A tyrosine on a strand of the target, flanked in sequence by nearby arginines, offered a binder both an aromatic face and a hydroxyl for hydrogen bonding. The target was a response regulatory domain-containing protein from a Rhodospirillaceae bacterium, and the binder was a 118-residue nanobody. All structures and binding outcomes here were predicted by computation, and none was measured in an experiment.

Target sequence: MANTEANTADVIPAARVIIIDDDDDIRKLVAALLQAEGCEILGEAVNGAEGLDLFKNTKPDLVFLDVKMPEMDGLTALREILKVDAKAQVVMLTGLDNDMLSDDAYLAGARSYIRKDTELEILRARIGEEVSSISR

Starting nanobody: EVQLQESGGGLVQAGGSLRLSCAASGSISGAFEMGWYRQAPGKQREVVAVILGSGRAFYVDSVKGRFTISRDNAKNTVYLQMNSLKPEDTAVYYCNVKFRGRPFESEWGKGTLVTVSS

Backbone model:
């Protein structure tokens, strides 16, 4: 019997996501981890103003948003995103030593946060947890 | 809503040890992060140690190798073992537990004073 070609099925991504972070290395790492989780990266931005425009133009399932950025900081960007869509799902990316900003993110309506200055294995696990929590 | 109560603080000489406990009024198994923070007089509150739901832990550089965070799921309790204490460790220590939500929820204890004398 001749080998038949496998039928391809449409692939539905685990989540449609955007990443807003001014650190090129972190942004590339987070993107790679999200792709490994089966996410579609709709775009990336390096500051809050670009991130807000990206959000409006792509309507993602999940936003990964850095807290410390020049010009428009992450908490300000979070508030602007929530004004555009009160149902937006935003996970903040923060440093280990920045506990005051996690309280501000709570007040601004973030879903959760990830401490990005951790070991790769920990960052991978946290990203996977957040993707699993939304993809159901 | 979970309530947190710290205990185990006190006065200790430099080089000594203390074990802080943070008892929760309900389950902490759903928390995405639990931690200990401290606030010295005239300073902002700072993170000391964090333990994730997975059990992985992080420490600020100034306490690495001296402090150990852990938890006991059966007792809904988070611990901070503090060894080789220094006068600069003097602070009010706060327990914190965070639960995913929209917005996420952050619960704080009332704090316990640790004083390290030279």

Numbering runs sequentially along each chain and follows no antibody scheme. In the starting model that tyrosine, target Y113, was met by binder F32, E33, K98 and F104. Binder E33 also formed a salt bridge with target R115, while CDR2 lay along the helix bearing target I122 and R126. Each trial made replacements in the parent sequence, meaning the best design up to that point.

## Trial 1: S106E

S106E, in CDR3, weakened predicted binding. The serine had only grazed target Y106, and the glutamate variant could not be placed reliably. So faint a contact did not explain the loss.

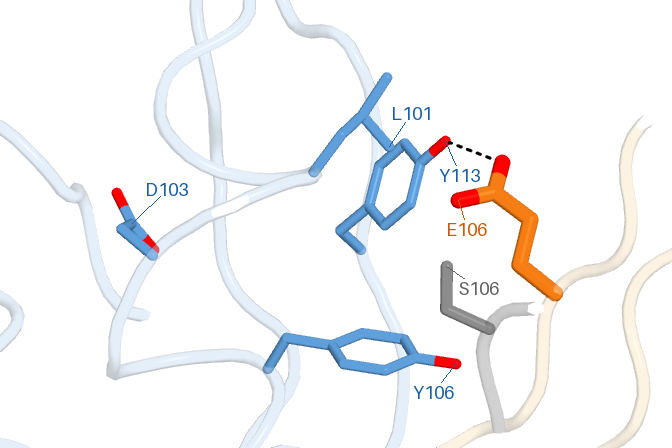
S106E near target Y106 and Y113, with the old side chain in gray, the new one in orange and target residues in blue. Each close-up shows one of several predicted models, with close polar atoms joined by dashes; the discussion ignores those that don't recur across predictions.

## Trial 2: F32Y

F32Y, in CDR1, gave a far poorer predicted binder. The phenylalanine had rested against target S112 and Y113, and no dependable complex emerged with tyrosine. The added hydroxyl may have been hard to accommodate in this arrangement.

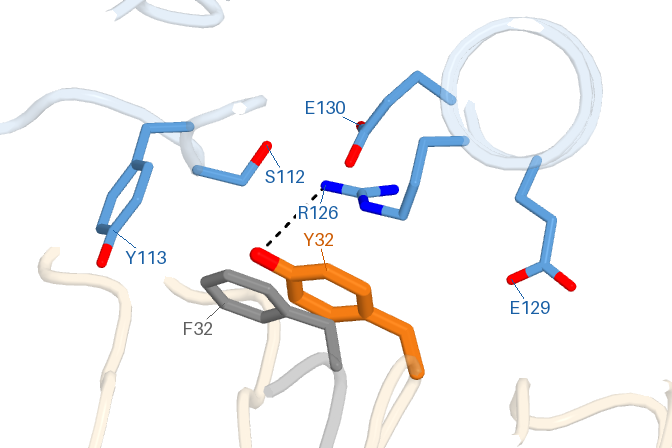
F32Y beside target S112, Y113 and R126.

## Trial 3: E33Q+F104M+S106K

Predicted binding was much weaker with E33Q+F104M+S106K. Glutamine removed the CDR1 charge that had paired with target R115, and methionine replaced a CDR3 ring lying across target S102, A105, Y106 and A110 through Y113. Either loss, or the new lysine, could have mattered, but the binding geometry was uncertain and their effects were inseparable.

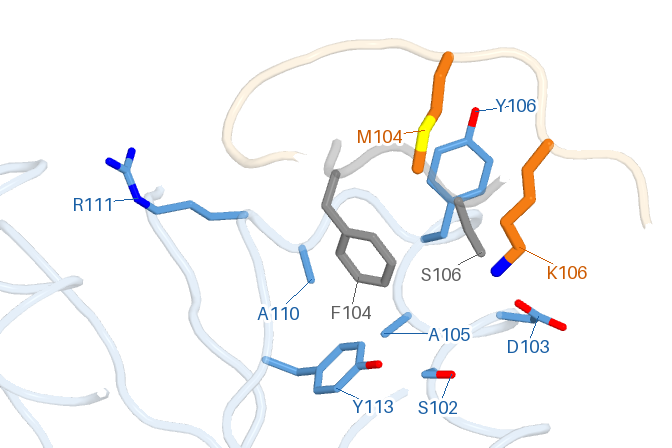
F104M and S106K laid onto the parent's pose, near target Y106, A110 and Y113.

## Trial 4: F104P

F104P made a far poorer predicted binder, with no reliable placement. Besides its ring contacts, binder F104 had formed a backbone hydrogen bond with target A110. Proline lacks both the aromatic ring and a backbone NH, so it plausibly disturbed packing and backbone pairing together.

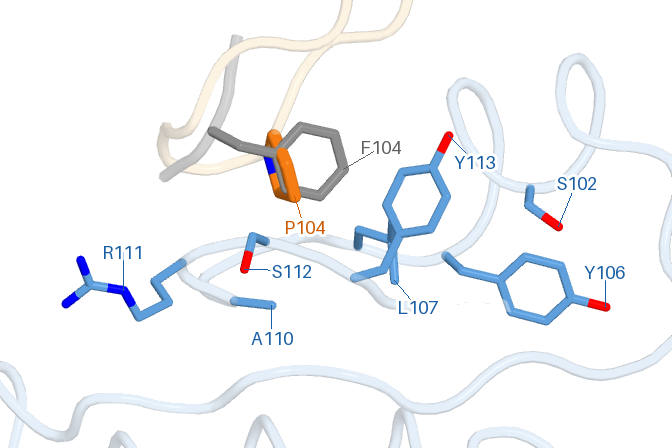
F104P among target Y106, A110, R111 and Y113.

## Trial 5: F32Y+R100G+F104W

With F32Y+R100G+F104W, predicted binding was far weaker and the complex ill defined. Glycine removed the CDR3 salt bridge to target E130, and tryptophan enlarged a ring that already had close neighbours. F32Y had been costly alone, so the share of the other replacements stayed unknown.

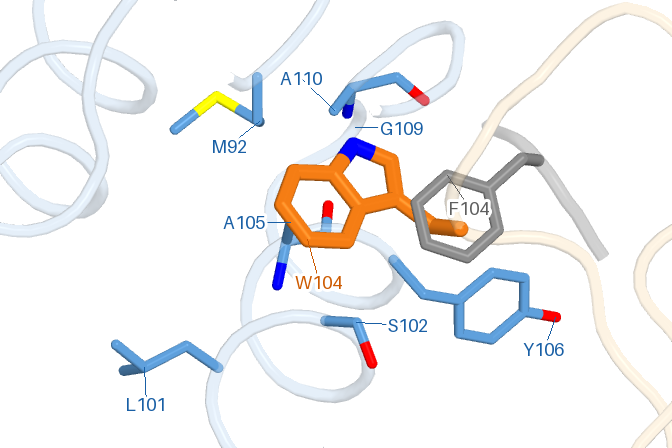
F104W superimposed on the parent's pose, with target S102, A105, Y106 and A110.

## Trial 6: F32W+L52Y+G101K

F32W+L52Y+G101K was a much poorer predicted binder. Binder L52 had leaned on target R126, and binder G101 had paired its backbone with that of target R111. Every replacement added bulk, which suggested crowding, though there was no trustworthy structure to confirm it.

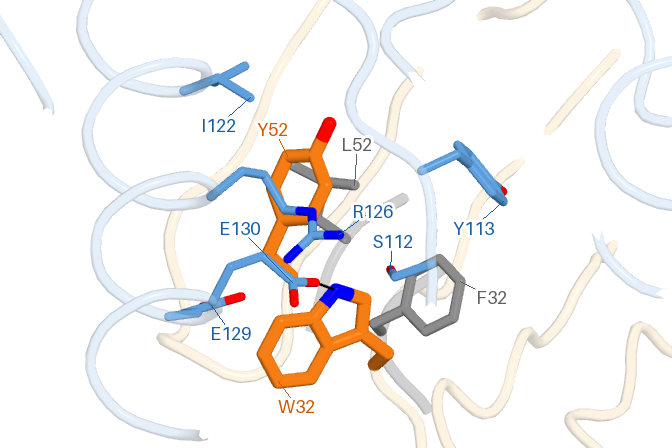
F32W and L52Y near target Y113, R126 and E129.

## Trial 7: F32Y+A57T+R100Y

F32Y+A57T+R100Y greatly weakened predicted binding and left the orientation unresolved. Binder A57, in CDR2, had made no lasting contact, whereas binder R100 had paired with target E130. F32Y alone might have accounted for the result, so little was learned about threonine.

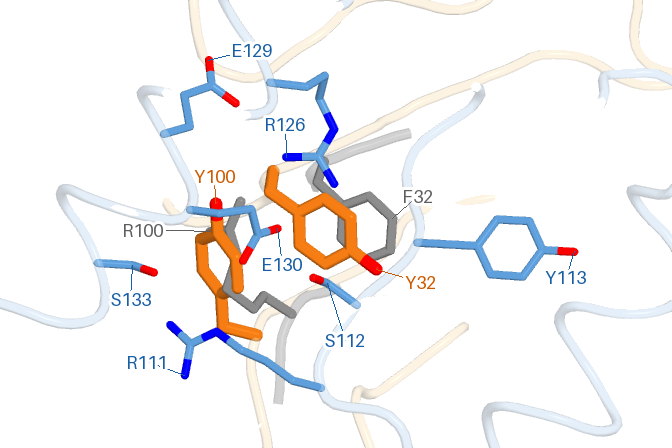
R100Y and F32Y with target R111, S112, Y113 and E130.

## Trial 8: R100Y

R100Y alone produced a poorer predicted binder, whose position was uncertain. The arginine had touched target R111 and S133 and bridged to E130, despite the nearby positive charges of target R111 and R126. Losing the salt bridge apparently cost more than was gained by relieving that repulsion.

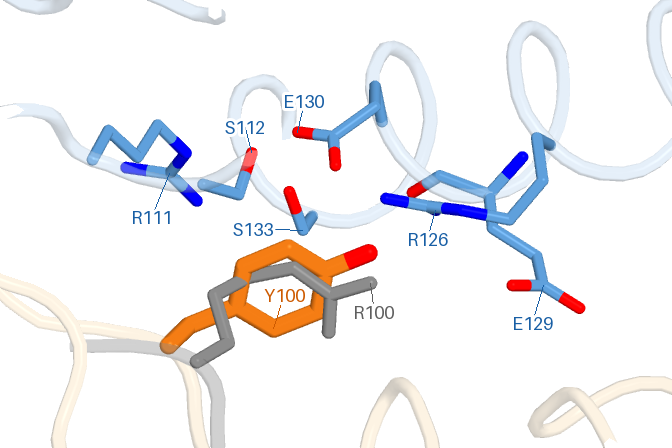
R100Y near target R111, R126, E130 and S133.

## Trial 9: L52T

L52T, in CDR2, made predicted binding far stronger. Threonine kept leucine's contact with target R126 and added a hydrogen bond to target E129, which also gained one from binder S54. Binder F104 lost contact with target A105 and Y106. A small hydroxyl side chain seemed to suit this charged helix face better than a purely hydrophobic one. The variant replaced the starting design as the parent sequence.

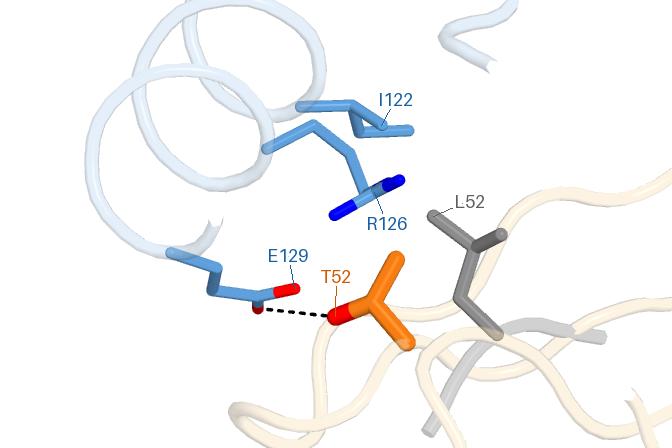
L52T beside target I122, R126 and E129.

## Trial 10: F32Y+F58G+F104P

Against the new parent sequence, F32Y+F58G+F104P was a far poorer predicted binder. Binder Y32 still touched target S112 and R126 and hydrogen-bonded to target Y106, but left Y113. Glycine gave up the CDR2 ring's packing against target L96, T118 and I122. Proline reached only target Y106 and A110, and the backbone bonds from binder positions 101 and 104 disappeared, suggesting a loosened CDR3.

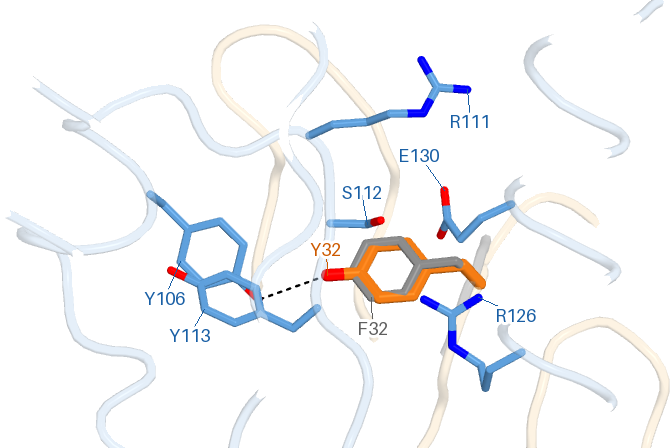
F32Y with target Y106, S112, Y113 and R126.

## Trial 11: F32G+S54D+R102K

Predicted binding became much weaker with F32G+S54D+R102K, and no clear binding mode was found. Glycine removed the ring against target S112, Y113 and R126. Aspartate put a negative charge where serine had bonded to target E129, and lysine shortened the side chain that had reached the backbone of target K87. Each was a plausible cause.

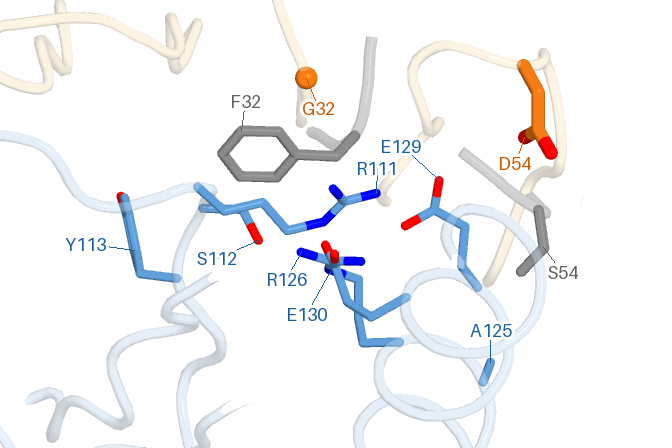
F32G and S54D near target S112, Y113, R126 and E129.

## Trial 12: S106E

S106E, now alongside T52, gave far weaker predicted binding. The serine had no consistent partner, while glutamate lay against target Y113 and hydrogen-bonded to it. The nanobody shifted: its E33 and Y37 engaged target R126, but E33 lost its bond to target Y113, and F32 came away from target Y113 and R126. The new contacts apparently did not repay those losses.

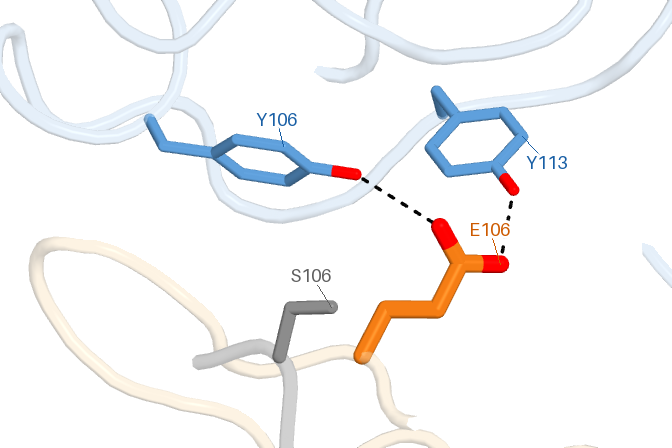
S106E beside target Y106 and Y113.

## Trial 13: F32Y

Adding F32Y to the T52 parent sequence yielded a much poorer predicted binder. Phenylalanine had sat among target S112, Y113 and R126, and the tyrosine variant again had no settled position. The hydrogen bonds gained in CDR2 had not made this replacement tolerable by itself.

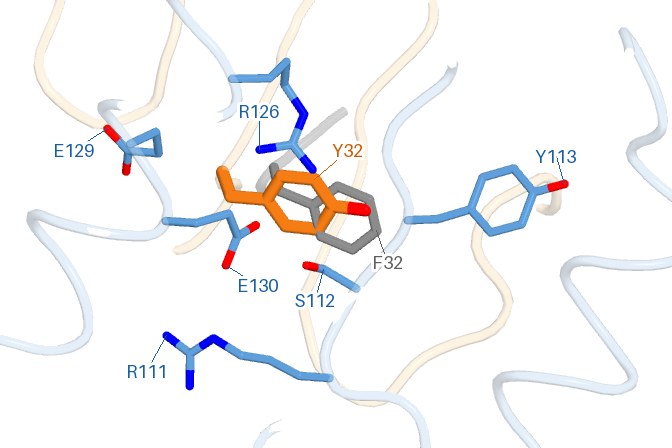
F32Y among target S112, Y113, R126 and E129.

## Trial 14: F104P

F104P on the same parent sequence sharply weakened predicted binding. The phenylalanine had covered target L107 and A110 through Y113, with a backbone bond to A110. No credible complex formed with proline, probably for the same reasons as in trial 4.

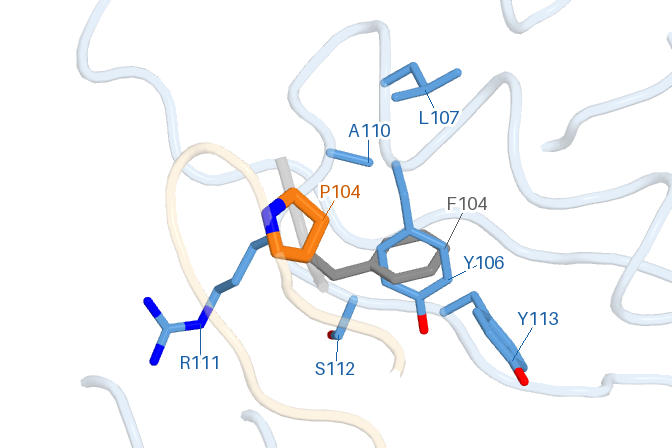
F104P near target L107, A110, S112 and Y113.

## Trial 15: F58G

F58G left predicted binding essentially unchanged, and the parent sequence was retained. The ring had contacted target L96, T118 and I122, whereas glycine merely brushed I122. That hydrophobic packing therefore seemed to bring little net benefit.

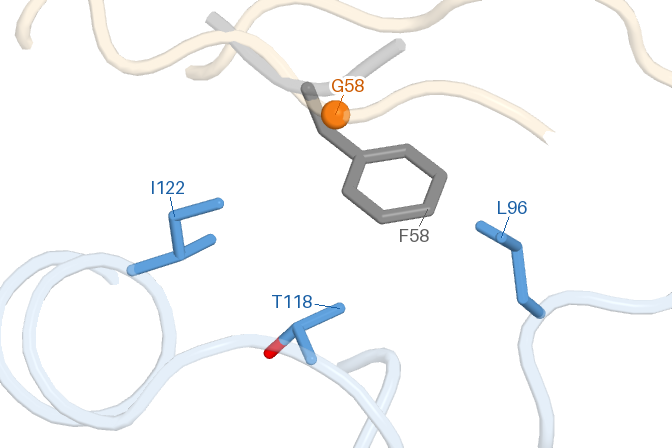
F58G with target L96, T118 and I122.

## Trial 16: F32L+F58Y+F104S

F32L+F58Y+F104S resulted in a far poorer predicted binder that could not be positioned with confidence. The binder rings at 32 and 104, both against target S112 and Y113, were removed together. Their loss seemed a likelier cause than the hydroxyl at 58, although none of these replacements was tested alone.

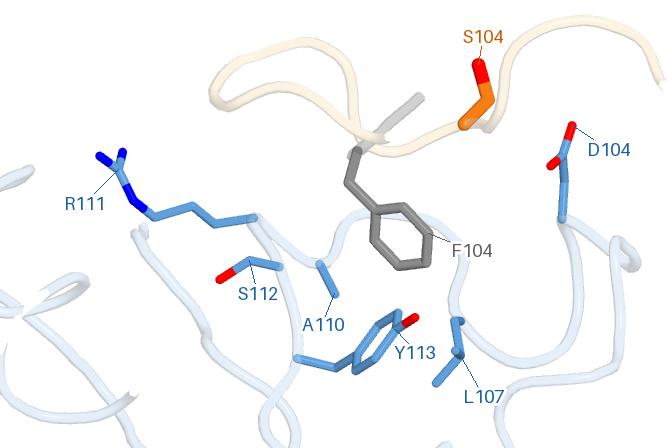
F104S overlaid on the parent's pose, near target L107, A110, S112 and Y113.

## Trial 17: F32Y+F58G+S106E

Predicted binding was stronger with F32Y+F58G+S106E, and this variant became the parent sequence. Binder Y32 lay against target S112 and E129, binder E106 hydrogen-bonded to target Y113, and G58 skimmed target E121, I122 and A125. The nanobody shifted, its E33 leaving target Y113 and R115 for a salt bridge with R126, which binder Y37 also hydrogen-bonded.

Singly, on the same parent, F32Y and S106E had been very costly and F58G neutral. One reading was that E106 favored the shifted arrangement, as in trial 12, and that Y32, G58 or both let it fit. The contacts did not establish which was needed.

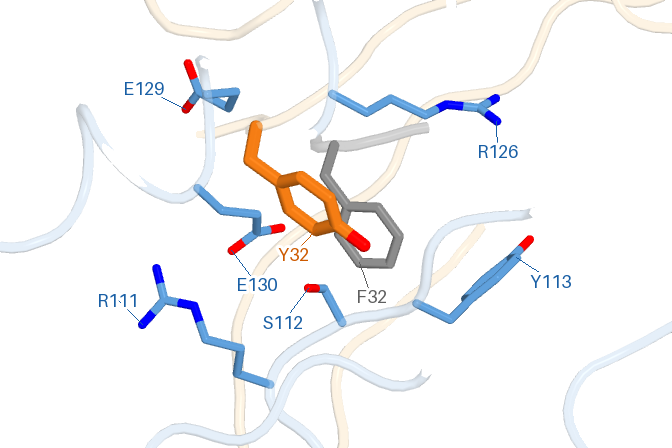
F32Y near target S112, Y113, R126 and E129.

## Trial 18: G58S+P103V+F104G

G58S+P103V+F104G made predicted binding far weaker than that of the new parent sequence, with no dependable structure. Binder P103 had rested on target Y106, and F104 on target Y106 and A110 through Y113. Losing the ring and the proline's rigidity probably unsettled CDR3, though serine at 58 may also have contributed.

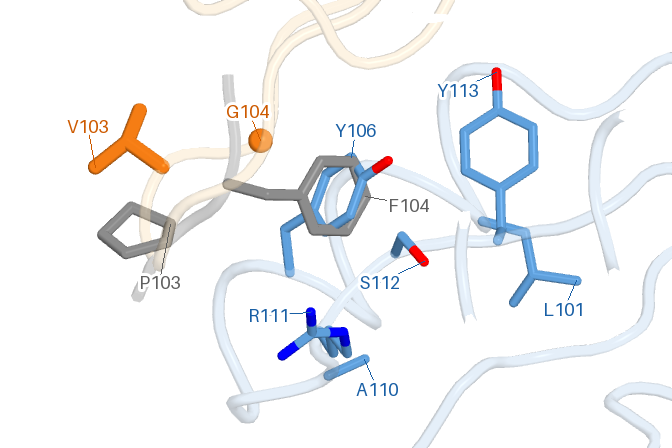
F104G and P103V with target Y106, A110, R111 and Y113.

## The resulting design

The best design carried F32Y+L52T+F58G+S106E. It was a far better predicted binder than the start, with a confidently modelled interface.

Final sequence: EVQLQESGGGLVQAGGSLRLSCAASGSISGAYEMGWYRQAPGKQREVVAVITGSGRAGYVDSVKGRFTISRDNAKNTVYLQMNSLKPEDTAVYYCNVKFRGRPFEEEWGKGTLVTVSS

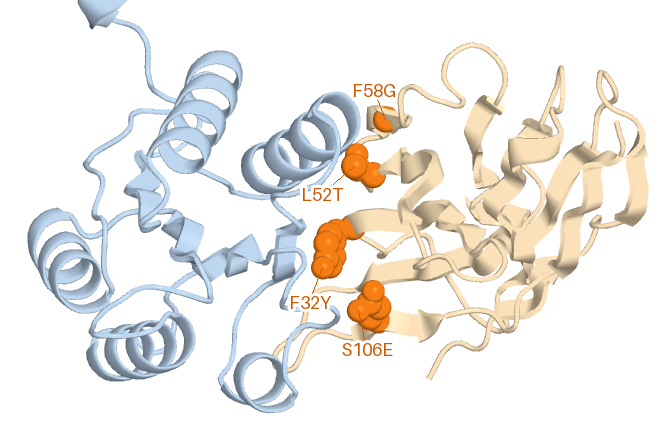
The whole final complex, with the target in pale blue, the binder in pale orange and side chains differing from the start as orange spheres.

## What the predictions favored

Along the target's charged helix, the predictions favored polar partners. Small hydroxyl side chains at binder 52 and 54 hydrogen-bonded to target E129, and L52T was the only lone replacement that strengthened predicted binding. In the final model, binder E33, R56, K64 and R100 formed salt bridges with target R126, E37, E121 and E130, respectively. Of those binder residues, only R100 was tested alone.

Around target Y106 and A110 through Y113, the predictions favored phenylalanine at binder 104, accompanied by P103 against target Y106, K98 against target Y113 and R102 bonding to target backbone. Binder 32 was aromatic in every parent sequence: phenylalanine in the original arrangement, and tyrosine in the shifted one with G58 and E106. Position 58 needed no ring.

The predictions argued against proline at 104, tyrosine at 100, and introducing F32Y or S106E alone. Every other variant lacking F104 was also a far poorer predicted binder, though each carried further replacements. Y32, G58 and E106 were favored as a set, which their separate outcomes would not have suggested.